Biochemist: The target is a CBS domain protein from Pseudonocardiaceae, possibly just one domain of it: MSPTSTPSAAATTAVREVVDRNLATVEPDATLQDVAEELALDEIGVVVVQHGHEPIGLISERDLVTVLASGGDLETQATDLMTVDLVTAGEDTSVADVGRLMVDARVRHVLVRGPGERDDPDNGPVTGIVSMRDVVRFLLDDLG

The starting binder is an antibody Fv: VH: EVTLKESGPALVKPTQTLTLTCTFSGFSASNSTGLLGWIRQPPGKALEWLANIVGKDLNFYNPSLKNRLTISKDTSKNQVVLTMTNMDPVDTATYYCARSKYGAFDVWGQGTMVTVSS VL: DIQMTQSPSSLSASVGDRVTITCLASEDIDYALAWYQQKPGKAPKLLIYAADNLESGVPSRFSGSGSGTDYTLTISSLQPEDFATYYCQQHKVSSYTFGGGTKVEIK

A model of the two together, with the target as the first chain:
Amino acid sequence: MSPTSTPSAAATTAVREVVDRNLATVEPDATLQDVAEELALDEIGVVVVQHGHEPIGLISERDLVTVLASGGDLETQATDLMTVDLVTAGEDTSVADVGRLMVDARVRHVLVRGPGERDDPDNGPVTGIVSMRDVVRFLLDDLG
Amino acid sequence: EVTLKESGPALVKPTQTLTLTCTFSGFSASNSTGLLGWIRQPPGKALEWLANIVGKDLNFYNPSLKNRLTISKDTSKNQVVLTMTNMDPVDTATYYCARSKYGAFDVWGQGTMVTVSS
Amino acid sequence: DIQMTQSPSSLSASVGDRVTITCLASEDIDYALAWYQQKPGKAPKLLIYAADNLESGVPSRFSGSGSGTDYTLTISSLQPEDFATYYCQQHKVSSYTFGGGTKVEIK
């Protein structure tokens, strides 16, 4: 019953303020070698598998390690490695709600979508990515 | 309310091609927020995933069966179609259509029994 | 493929018993695991998603736990309607796989 009279910055700040607009991407026919090369170049620790302009999967550094530890090889295709059924949020979603989504869905990254045609948030282009680290950094900076 | 219903032949001869249709309602399959897929279960045996379709045109197949499977979606008819070639008696099973959300299949059809015999 | 090894394959228990079912993945699936209940002649029903989140409408006596490769479904106090077969399923990679199932029989 005790709603706060002063909402937190995380509850009132849209995720667009913390999103990383630089997506590391590969095509669906990419190999594990291609993914590893992209991961070595980016600071986010994930690569987005894109078909055309539509993200279809994610592959993380952890996924790479897991596949290699399980006997996979460098010719394994990205589509065999990736996690599908991606978790997304609109740009106006609050940082708090994105954080809550990460906890509830057990994901460390959420793709951010801009408005779609006729402002359909479910069909907008992916414009960036936010990590749990980004959410934590936001919270720590707010503590000042 | 989200519903799924499977239809197709109950009896197929060996080597023939099976075509199953799943008619869905209560959600739009034109966006990327949910997967539609097929799972089968031979009598008395475990569930086996066959295929998913994502968004408009991205398909994933069980690797052991991928040369025999095709999945397609017609959003104007609210249908997903599974085709499986070169049927064999070991393919006798109940075939389920299902919707997944974040990888878990939260809505299932009632299933349709397909028998493959001479 | 990620193989899912489920144990036991069957068990018998009395009403009121605590029942545990385990699922072992051949590699780290990072909580990408679901549990299903299936009664004879019926489609499976989702119980747990993301390893430990209870699906809406599922009784609170069901719970999930685990991480990495090892996951557990627990029924805290077995009821007569819990007589069923239970399956785990990973969705970490695009080729989903199910465990072999655990049949729970009431003594």

Where does it sit?

Structural biologist: It covers the target loop from M82 to D85 and its surroundings, including I56 on a strand and the charged R62, D63, R106 and R108. Binder residues are labelled heavy or light and numbered sequentially along each chain, not by an antibody scheme. All structures and binding changes here are computed predictions, not measurements.

Biochemist: The first candidate is heavy L58F, in CDR-H2, where the leucine rests against target I56. What happens?

Structural biologist: Predicted affinity increases, and this becomes the working design. The phenylalanine keeps target I56 and also reaches P28, H51 and T79, so the ring probably covers more of this patch. Elsewhere, heavy V54 meets target I56, while heavy S30 and D57 gain hydrogen bonds to target D120 and H51, respectively.

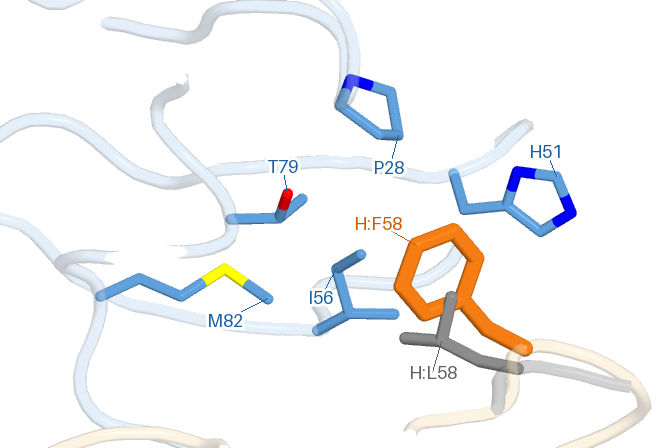
Heavy L58F is shown with the old side chain gray, the new one orange, and target P28, H51, I56, T79 and M82 blue. The close-ups each come from a single predicted structure, whose polar contacts are dashed; some don't hold up in repeat predictions, and the text doesn't count them.

Biochemist: In CDR-L1, light Y31 lies against target R106. What about light Y31N?

Structural biologist: That brings a large predicted loss, so tyrosine stays. Asparagine still touches target R106, but it presumably cannot replace the broad aromatic face that tyrosine offers an arginine.

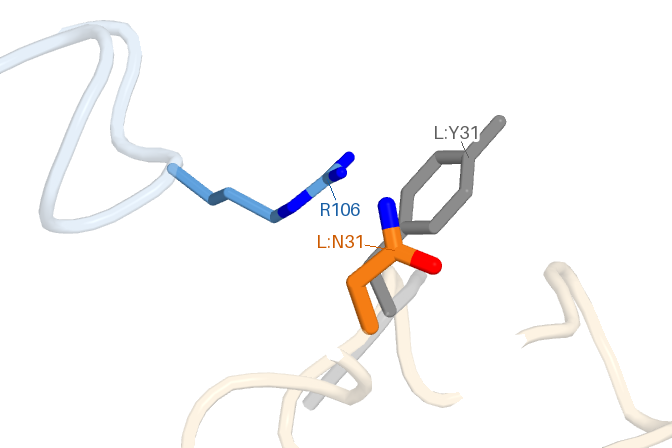
Light Y31N is shown beside target R106.

Biochemist: Light Y96, in CDR-L3, contacts target V84. How does light Y96K fare?

Structural biologist: Predicted affinity decreases, and the mutation is dropped. Lysine forms a salt bridge with target D85, but the V84 contact goes, as does the backbone hydrogen bond from heavy Y102 to target D85. The charge pair apparently does not repay those losses.

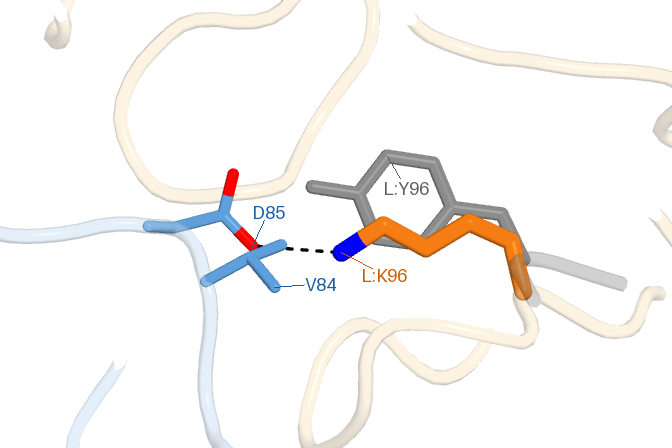
Light Y96K appears with target V84 and D85.

Biochemist: And heavy F60I? That CDR-H2 phenylalanine sits against target M82 and V84.

Structural biologist: It is predicted to be advantageous and joins the working design. Isoleucine only grazes those two residues. Light E27 gains a hydrogen bond to target S70, light S94 replaces light Y96 against target V84, and heavy D57 loses its bond to target H51. A smaller side chain may let the loops settle differently, but these mixed changes do not clearly explain the gain.

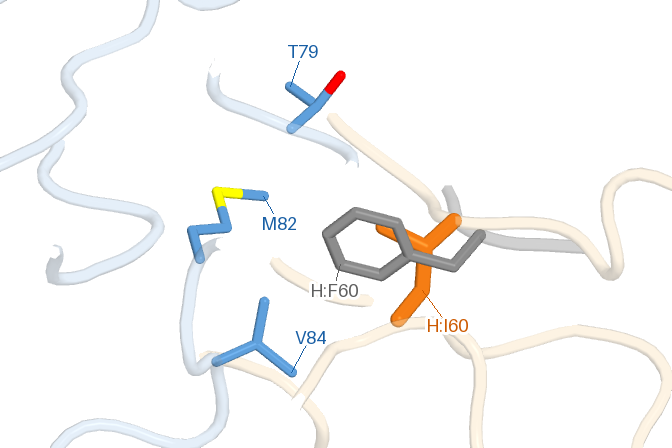
Heavy F60I is drawn with target T79, M82 and V84.

Biochemist: Heavy G34, in CDR-H1, makes no consistent contact with the target. What does heavy G34T do?

Structural biologist: Predicted affinity is about the same, so glycine remains. Threonine finds no lasting partner either. Heavy T33 picks up target V87, and heavy L35 and light Y96 meet target V84, while the light E27 and S94 contacts just gained disappear. These shifts may cancel out.

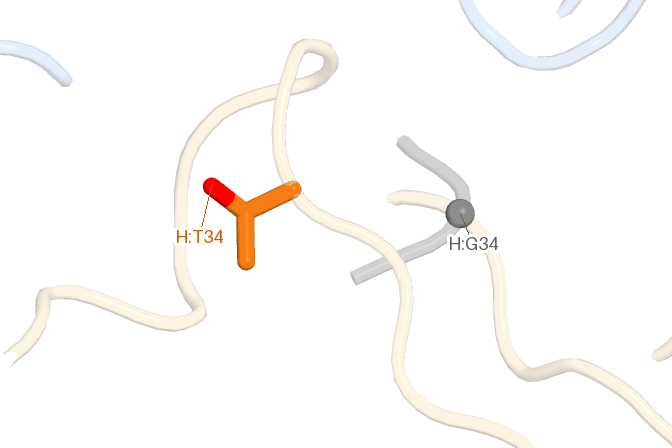
Heavy G34T is shown with the old binder laid onto the new pose and no target residue near enough to draw.

Biochemist: Heavy V54, in CDR-H2, touches target I56 and V84. What comes of heavy V54W?

Structural biologist: It is predicted to be severely damaging, and valine is kept. The antibody cannot be placed reliably on the target, so there are no new contacts to describe. Tryptophan may simply be too bulky for the space valine occupies.

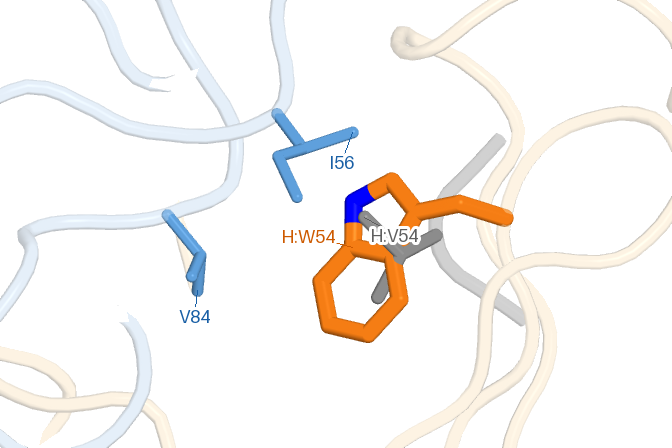
Heavy V54W is shown with target I56 and V84.

Biochemist: In CDR-H3, heavy Y102 leans on target V87 and A105. How about heavy Y102I?

Structural biologist: The mutation is predicted to be tolerated, with no real gain, and is not carried forward. Isoleucine keeps target A105, gives up V87 and hydrogen-bonds to D85 through its backbone. That suggests the aromatic ring is dispensable here.

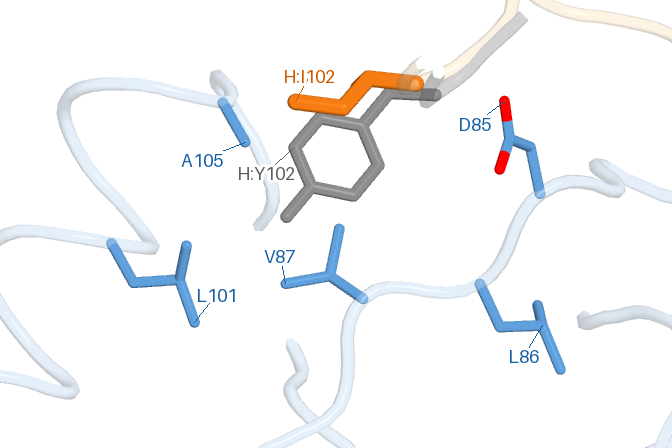
Heavy Y102I appears among target D85, L86, V87, L101 and A105.

Biochemist: Heavy K56, in CDR-H2, makes a backbone hydrogen bond to target E54. What happens with heavy K56Q?

Structural biologist: Predicted affinity hardly moves, and lysine stays. Glutamine makes the same bond. Since it runs through the main chain, the positive charge probably matters little, despite the acidic partner.

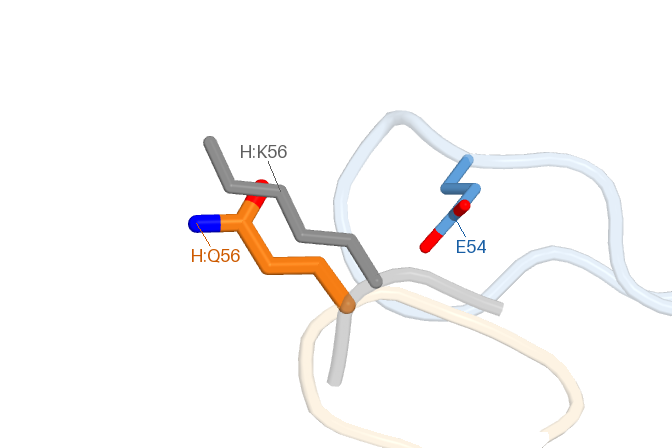
Heavy K56Q is drawn beside target E54.

Biochemist: Heavy T33, in CDR-H1, only brushes target D85. And heavy T33R?

Structural biologist: There is no appreciable predicted change, so the working design keeps threonine. The arginine ends up near target R113, a like charge. Any repulsion seems small, perhaps because the long side chain can shift toward solvent.

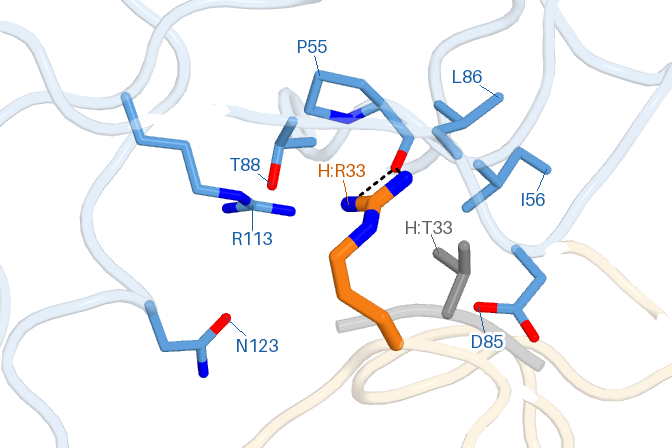
Heavy T33R is shown with nearby target residues, including I56, D85, R113 and N123.

Biochemist: Its neighbour, heavy S32, makes glancing contact with target R113 and N123. What does heavy S32Q give?

Structural biologist: This candidate comes out level in predicted affinity and is set aside. Glutamine reaches target D120 with a hydrogen bond, but such a bond may do little more than replace one to water.

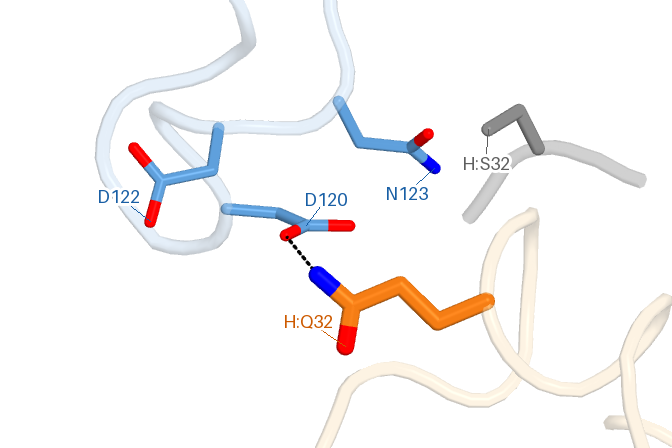
Heavy S32Q appears with target D120, D122 and N123, with the old binder laid onto the new pose.

Biochemist: Heavy S100, in CDR-H3, hydrogen-bonds to target D85. How does heavy S100F do?

Structural biologist: Predicted affinity decreases sharply, so serine is retained. The ring lies against target D85 but cannot hydrogen-bond to it. Light K92 loses its backbone bond to target T83, and light S94 loses both its backbone bond to target M82 and its V84 contact. The bulk likely deprives the aspartate of a polar partner and also disturbs CDR-L3.

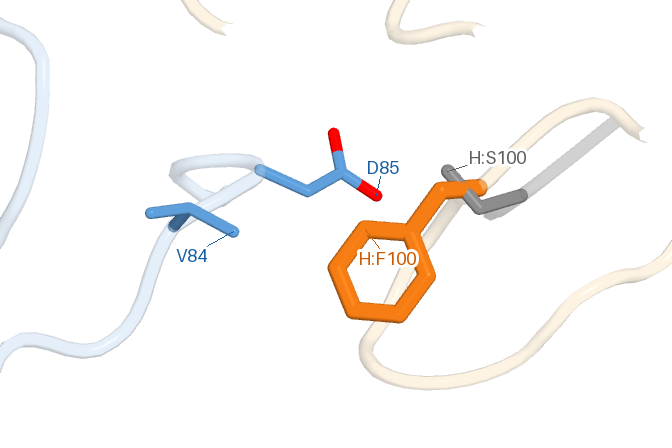
Heavy S100F is drawn with target V84 and D85.

Biochemist: Light S94, in CDR-L3, hydrogen-bonds to the backbone of target T79, pairs backbone to backbone with M82 and touches V84. What about light S94K?

Structural biologist: The result is a predicted loss, and serine stays. Lysine lies along target D80 and forms a salt bridge with it, but the serine's contacts vanish, along with the bond from light E27 to target S70. A close fit to the target's main chain appears to be worth more than the added charge pair.

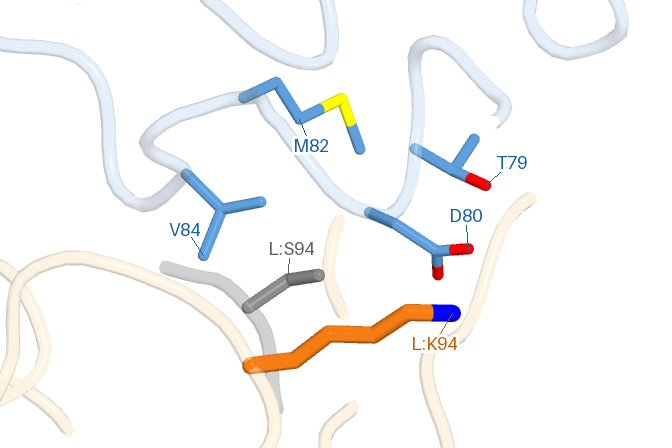
Light S94K is shown with target T79, D80, M82 and V84.

Biochemist: Back in CDR-H2, heavy F58 covers target P28, H51, I56 and T79. What does heavy F58Y change?

Structural biologist: Predicted affinity is essentially unchanged, so phenylalanine remains. Tyrosine holds target P28, H51 and I56, though not T79. With leucine poorer and both aromatics alike, the ring is probably what counts, and the hydroxyl adds no evident benefit.

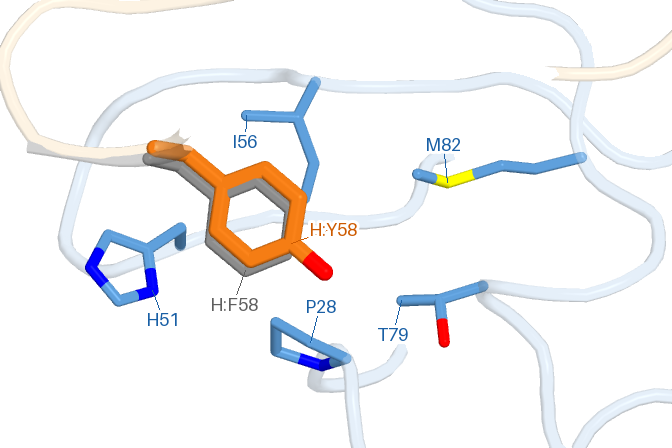
Heavy F58Y appears with target P28, H51, I56, T79 and M82.

Biochemist: Light H91, in CDR-L3, has only marginal contact with target T83. How does light H91S fare?

Structural biologist: It gives a predicted gain and enters the working design. Serine, too, scarcely reaches target T83. Heavy F58 adds target M82, light Y96 takes over target V84 from light S94, and light E27 loses its bond to target S70. The smaller residue may let its neighbours seat better, though its own contacts do not explain the result.

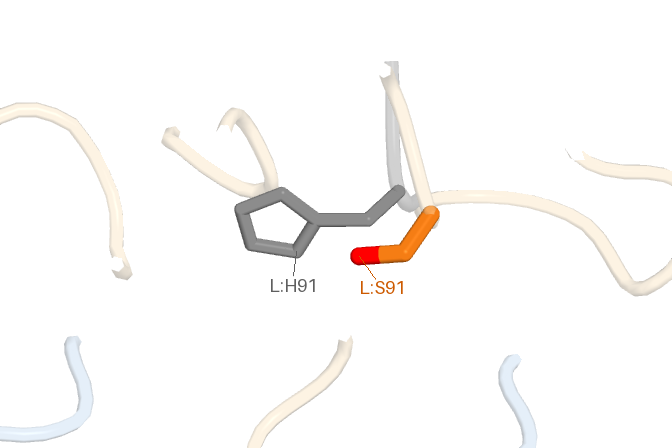
Light H91S is shown with no target residue close enough to draw.

Biochemist: Which design is best overall?

Structural biologist: The one carrying heavy L58F+F60I and light H91S. It shows a large predicted gain over the start, and its interface is modelled with confidence.

Its sequence is: VH: EVTLKESGPALVKPTQTLTLTCTFSGFSASNSTGLLGWIRQPPGKALEWLANIVGKDFNIYNPSLKNRLTISKDTSKNQVVLTMTNMDPVDTATYYCARSKYGAFDVWGQGTMVTVSS VL: DIQMTQSPSSLSASVGDRVTITCLASEDIDYALAWYQQKPGKAPKLLIYAADNLESGVPSRFSGSGSGTDYTLTISSLQPEDFATYYCQQSKVSSYTFGGGTKVEIK

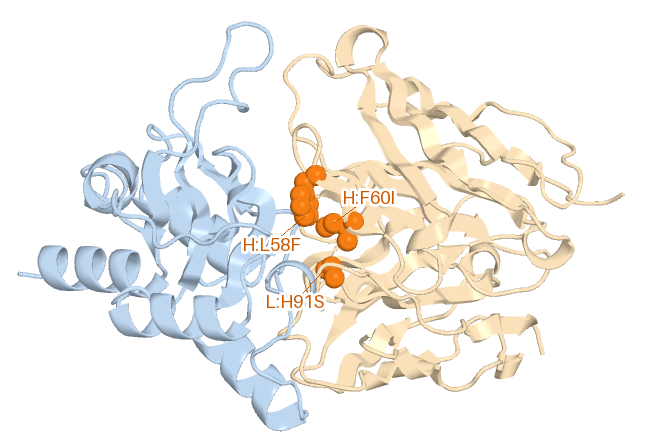
The whole final complex is shown with the target pale blue, the binder pale orange, and side chains that differ from the start as orange spheres.

Biochemist: So what does this target want from a binder?

Structural biologist: The predictions favor small polar residues against the central loop. Heavy S100 and the backbone of heavy K101, Y102 and G103 hydrogen-bond to target D85, while light K92 and S94 secure the stretch before it.

They also favor an aromatic ring at heavy 58 for the patch around target I56, and tyrosines at light 31 and 96 for target R106 and V84. Compact side chains are preferred at heavy 54 (valine), heavy 60 (isoleucine) and light 91 (serine), although the reasons there are less certain.

In the model, acidic light D28, D30 and D52 pair with the target arginines R62, R108 and R106, and light K92 pairs with target D63, but no candidate tests those charges.

The predictions argue against bulky rings at heavy 54 or 100, against losing the ring at light 31, and against trading the existing fit at light 94 or 96 for a lysine salt bridge. The mutations tried at heavy 32, 33, 34, 56 and 102 are predicted to be tolerated without improving binding.